# Mutational analysis of a minibinder against TusD

The target is the sulfurtransferase complex subunit TusD from unclassified Gammaproteobacteria.

Target sequence: MGLFLYSCAVERSTRNKKISVKFSLVVSTSPASSQSAMTAYQFARAAVSQGHEIYRVFFYGDGVLNANSLSISPQDEKNLPQAWHNFLANNEIDSVACVSSALVRGILSSQESKRHKMADMSLCASTQIAGLGQLVDAALQSDRLVSFG

Starting binder sequence: QREVERELLTLSQEAEAALEKIKDEEKFKELADRVYTAFMIVINHNSDSEDAIRLARKGYKKIRKRYKKKFQ

Nothing here is measured in a laboratory: every structure and outcome is a computed prediction.

(1) With Y36F, the binder is predicted to hold the target about as firmly as before. Y36, in the binder's second helix, rests against target L5, whereas phenylalanine, lacking the hydroxyl, finds no steady partner. Binder H45 also gains a contact with target G61. The L5 contact appears dispensable, and the starting design remains the incumbent.

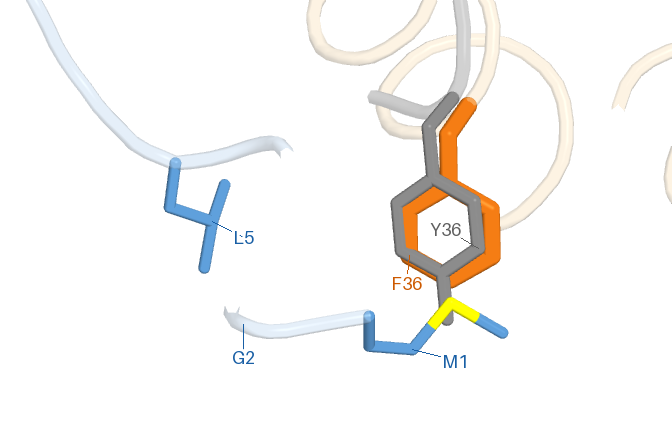
Y36F near target M1, G2 and L5, with the old side chain in gray, the new one in orange and target residues in blue. The close-ups each come from a single predicted structure, whose polar contacts are dashed; the text goes by what most predictions agree on, which may be fewer bonds.

(2) For the L11N variant, predicted binding deteriorates. L11, in the binder's first helix, lies against target V136, and with asparagine the complex cannot be modelled reliably. A polar amide is probably a poor partner for this hydrophobic surface. The mutation is dropped.

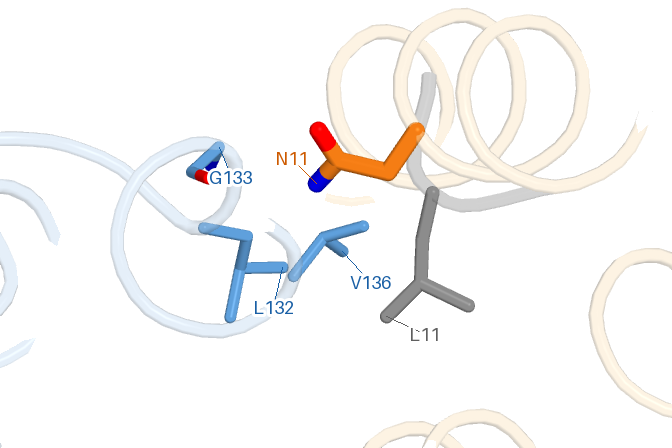
L11N with target L132, G133 and V136.

(3) Introducing E14Y and A38Y brings a large decline in predicted binding. Binder E14 (first helix) originally meets target V136, and A38 (second helix) meets target L135. The variant has no dependable bound structure. An aromatic ring may not fit where alanine sat, although the two effects cannot be separated. Neither mutation is kept.

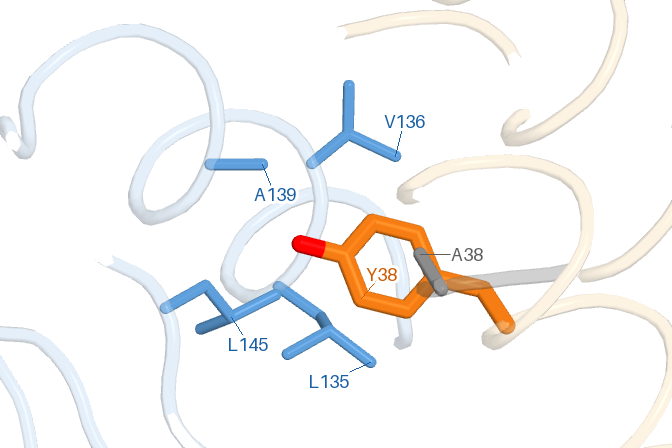
A38Y with target L135, V136, A139 and L145.

(4) For R34Q with H45A, the computed trend in binding is flat. Both sit in the binder's second helix. R34 hydrogen-bonds to the target backbone at A139, S142 and D143, while glutamine retains only A139. Alanine at 45 keeps target Y60 but loses S28. Neither large side chain seems essential, and the incumbent stands.

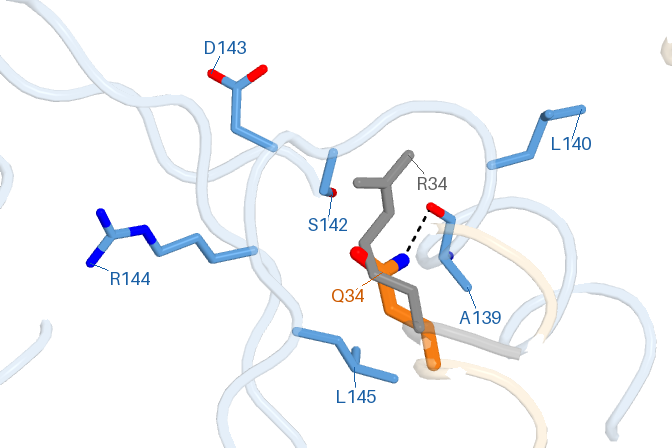
R34Q with target A139, S142, D143 and R144.

(5) The modelled grip of the R34W, Y36V variant is far looser than the incumbent's. R34's backbone hydrogen bonds and Y36's contact with target L5 give way to an uncertain binding arrangement. Tryptophan may be too bulky and rigid to serve the target's backbone groups, and valine may weaken the binder's helix. Both are discarded.

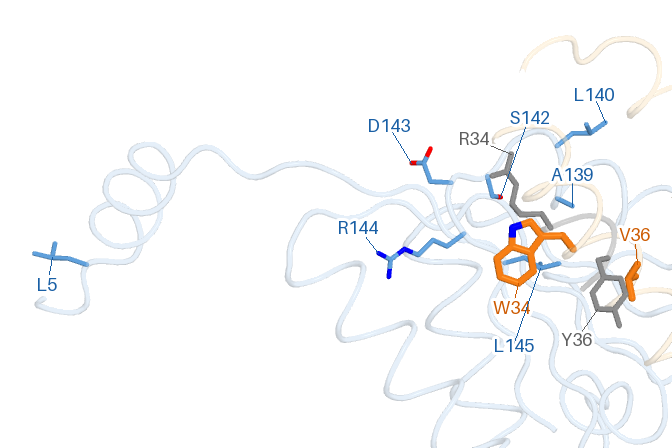
R34W and Y36V with target L5, A139, S142 and D143.

(6) Incorporating L31F is expected to boost affinity. Leucine at this second-helix position reaches only target L140, whereas phenylalanine spans V136, A139 and L140. The broader ring probably covers more of the hydrophobic face of that target helix. This variant becomes the incumbent.

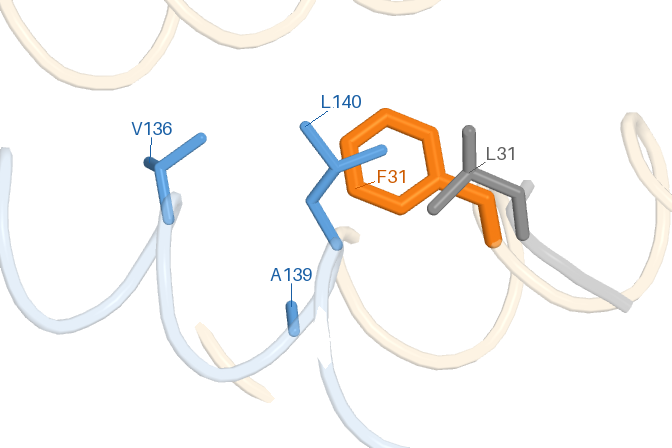
L31F with target V136, A139 and L140.

(7) With N44R, the binder's predicted hold is essentially unchanged. N44, late in the second helix, has no persistent target contact, and the longer arginine only grazes target G149. The position appears peripheral, and the mutation is not adopted.

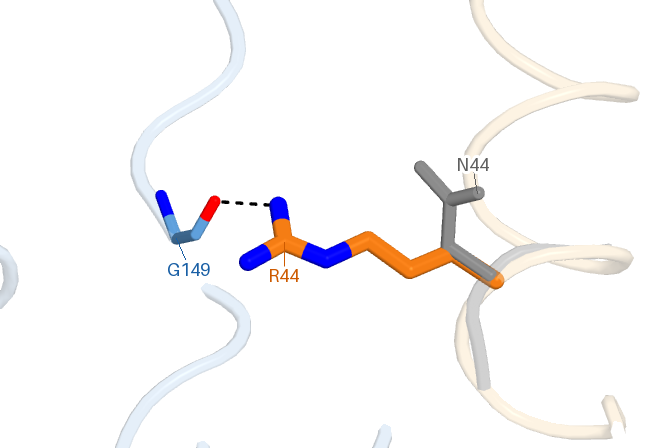
N44R with target G149.

(8) For the E7I variant, predicted binding deteriorates sharply. In the incumbent, E7 of the first helix hydrogen-bonds to target S100 and lies against L132. Isoleucine cannot form that bond, and no credible docked structure emerges. The glutamate probably anchors this end of the helix, and it stays.

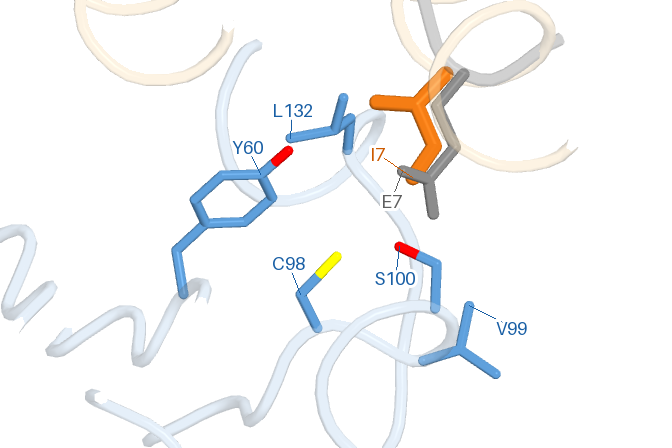
E7I, laid onto the earlier design's pose, with target Y60, S100 and L132.

(9) Introducing R34N and H45V gives an improvement in predicted binding. Asparagine keeps the hydrogen bonds to the target backbone at A139 and S142 and exchanges D143 for L145. Valine keeps target Y60 and gives up S28. Elsewhere, binder K27 bonds to the backbone of target L140, binder N46 bonds to target Y60, and binder E30 comes close to the similarly charged target D143. The short amide may fit the backbone groups better than arginine or glutamine, but its contribution is not isolated. Both mutations pass into the new incumbent.

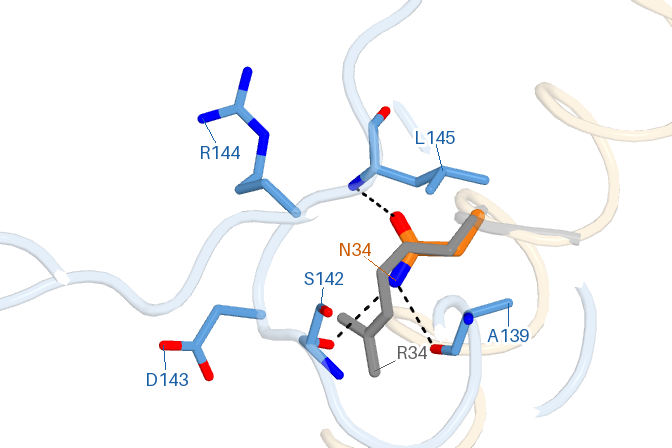
R34N, with the old binder laid onto the new pose, beside target A139, S142 and L145.

(10) For Q13R with E30V, predicted binding moves steeply upward. Position 13, in the first helix, has no steady target contact with either residue. At position 30, in the second helix, valine rests against target D143, replacing a carboxylate that sat near that acid. Binder T10 also gains a contact with target L132. Relief of charge repulsion is a plausible cause, though Q13R may contribute. The pair is carried forward as the incumbent.

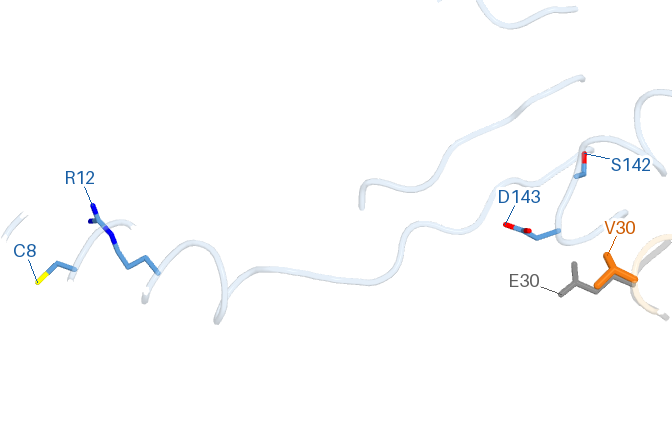
E30V with target C8, R12, S142 and D143.

(11) The predicted grip of the L11I, V30R variant is no tighter or looser than before. L11 only brushes target L132 and V136 in the incumbent, while isoleucine packs against both. R30 adds a salt bridge to target D143, and binder A18 settles against target L140. These additions yield no net benefit, so the incumbent is retained.

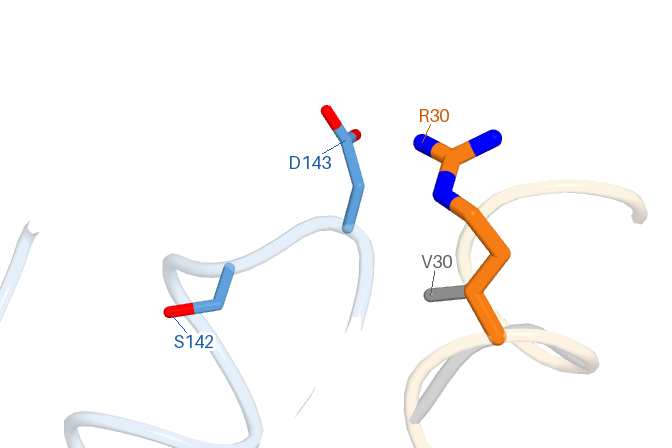
V30R with target S142 and D143.

(12) Incorporating V30R alone is expected to reduce affinity. The salt bridge to target D143 forms again, but binder T10 loses target L132. The cost of ordering and desolvating arginine may outweigh the charge pairing. Comparison with variant 11 suggests that L11I offsets this penalty. V30 stays.

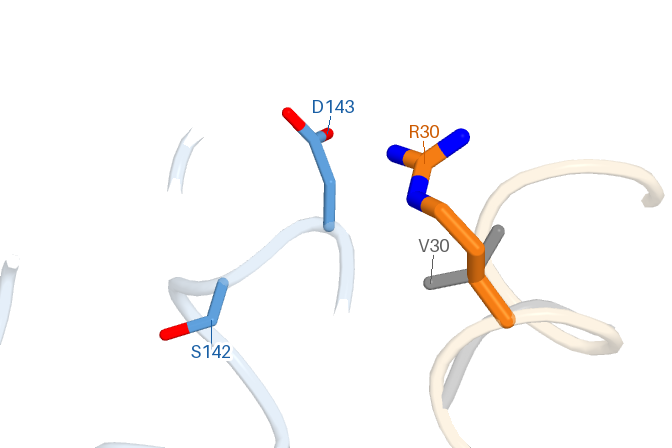
V30R beside target S142 and D143.

(13) With V35I and I41V, both in the second helix, the binder is predicted to hold the target less firmly. V35 skims target A139, whereas isoleucine reaches V136. Shortening I41 preserves target V26 and Y60 but forfeits S147, and the contact between binder T10 and target L132 disappears. Thinner packing against the target's strands may be responsible. Neither mutation is retained.

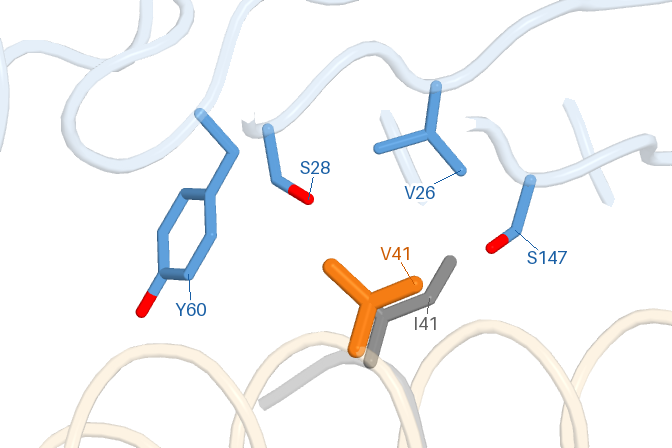
I41V with target V26, S28, Y60 and S147.

(14) For the A38I variant, predicted binding deteriorates severely. Alanine contacts target L135; isoleucine touches both L135 and L145, while binder T10 loses target L132. The larger side chain probably wedges the proteins apart despite its extra contact, which is consistent with A38Y in variant 3. A38 is kept.

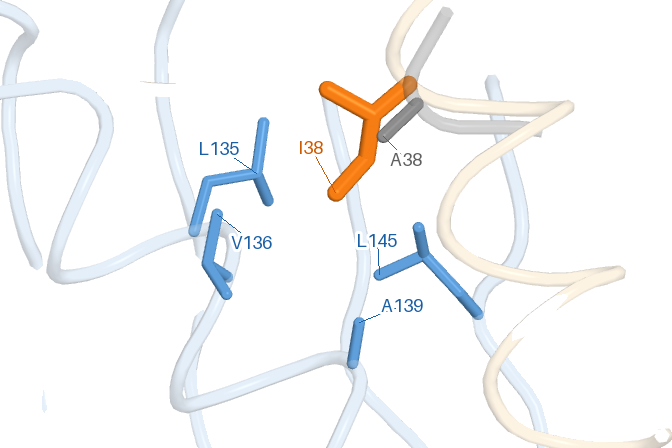
A38I with target L135, V136, A139 and L145.

(15) Introducing T37E and I41V leads to a decline in predicted binding. Glutamate at 37, in the second helix, keeps threonine's contact with target L145 and adds a hydrogen bond to S147, which V41 again fails to reach. The recurrence of I41V in two weaker variants casts suspicion on it, but placing a charge against leucine may also carry a cost. The incumbent stands.

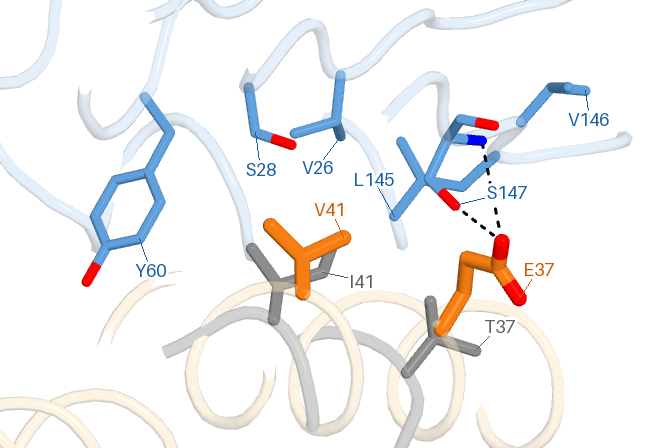
T37E and I41V with target V26, Y60, L145 and S147.

(16) For T10E, computed binding shows no clear movement. Threonine and glutamate both lie against target L132 from the binder's first helix. The aliphatic part of glutamate can presumably supply the same contact while its charge stays exposed. T10 remains.

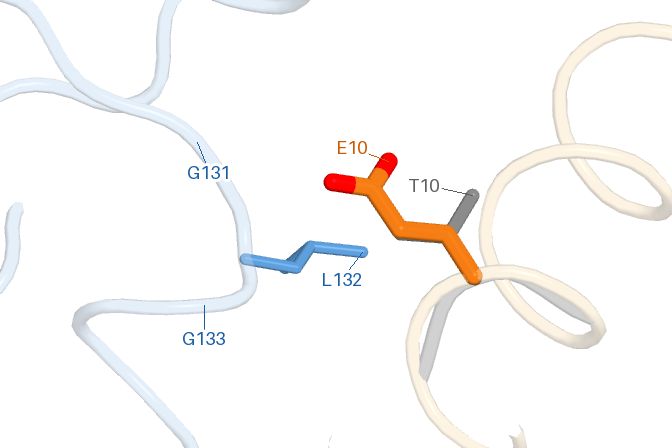
T10E with target G131, L132 and G133.

(17) The modelled grip of the S47G, R64K variant matches the incumbent's. Binder position 47 is in a loop and position 64 is in the third helix. Neither engages the target steadily before or after mutation, which probably explains the indifference. Neither change is adopted.

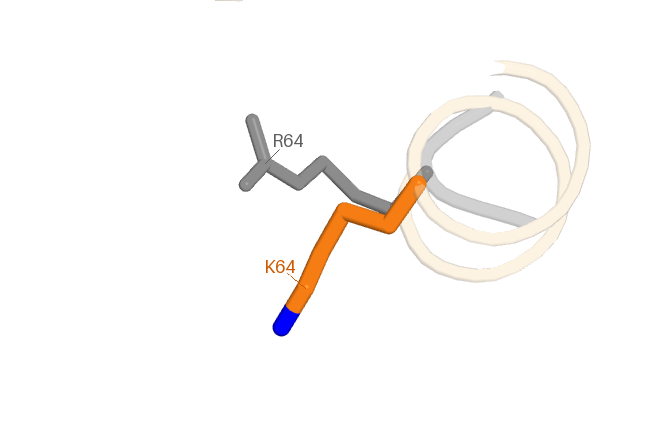
R64K, with no target residue close enough to be drawn.

(18) Incorporating E3Q and T10E is not expected to alter affinity appreciably. Near the start of the binder's first helix, glutamine at 3 only grazes target S100, as glutamate does, and E10 again maintains the contact with target L132. The charge at position 3 seems unimportant, and the incumbent is unchanged.

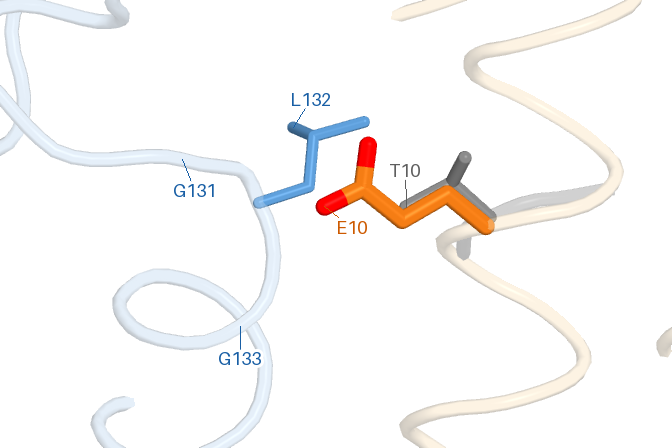
T10E beside target G131, L132 and G133.

(19) With E14D and A18V, both in the first helix, the binder is predicted to hold the target less firmly. The shorter aspartate keeps target V136 but loses G133. Valine presses on target L140, which alanine only brushes, while binder I22 loses L140 and binder T10 loses target L132. Lost reach at 14 or added bulk at 18 may shift the helix. Both mutations are dropped.

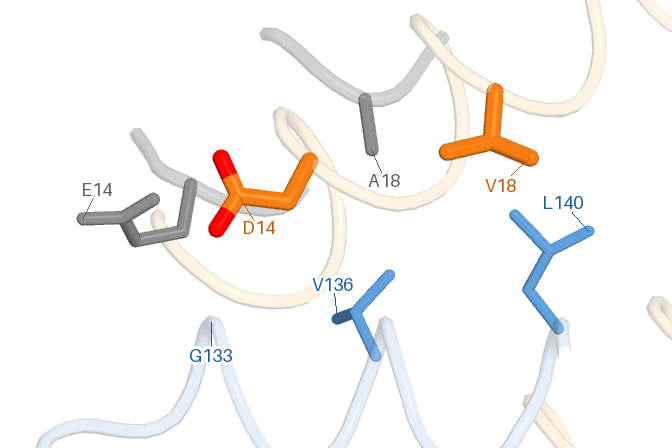
E14D and A18V with target G133, V136 and L140.

The best design overall is variant 10, which carries Q13R, E30V, L31F, R34N and H45V. It is predicted to bind far better than the starting design, and its interface is modelled with confidence.

Final binder sequence: QREVERELLTLSREAEAALEKIKDEEKFKVFADNVYTAFMIVINVNSDSEDAIRLARKGYKKIRKRYKKKFQ

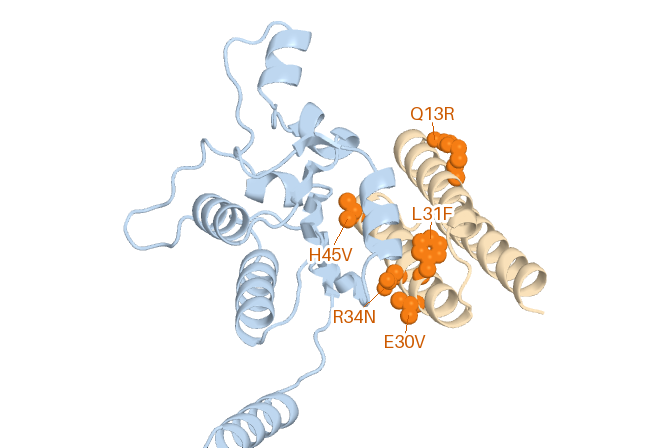
The final complex, with the target in pale blue, the binder in pale orange and side chains that differ from the start as orange spheres.

The predictions favor a binder that covers the target helix from L132 to L140, and the neighboring strands, with closely fitted side chains. The binder's second helix carries most of the interface. It needs an aromatic ring at 31 across target V136, A139 and L140, a small residue at 38 against L135, and apparently the full length of isoleucine at 41 over V26, Y60 and S147. Binder T37 meets target L145, while V42 and V45 surround target Y60. The first helix contributes a hydrophobic residue at 11, with T10 and E14 lying along the target helix, and loop residue I22 reaches target L140.

The favored polar contacts are binder E7 to target S100 and Y60, binder N46 to target Y60, and a short amide at 34 to the target backbone at A139, S142 and L145. Opposite target D143, neutral valine at 30 fares better than arginine and probably better than glutamate. The predictions argue against enlarging A38, making position 11 polar or removing the hydrogen bonding of E7 and, less certainly, against tryptophan at 34 or shortening positions 14 and 41. An added contact or salt bridge does not by itself improve predicted binding.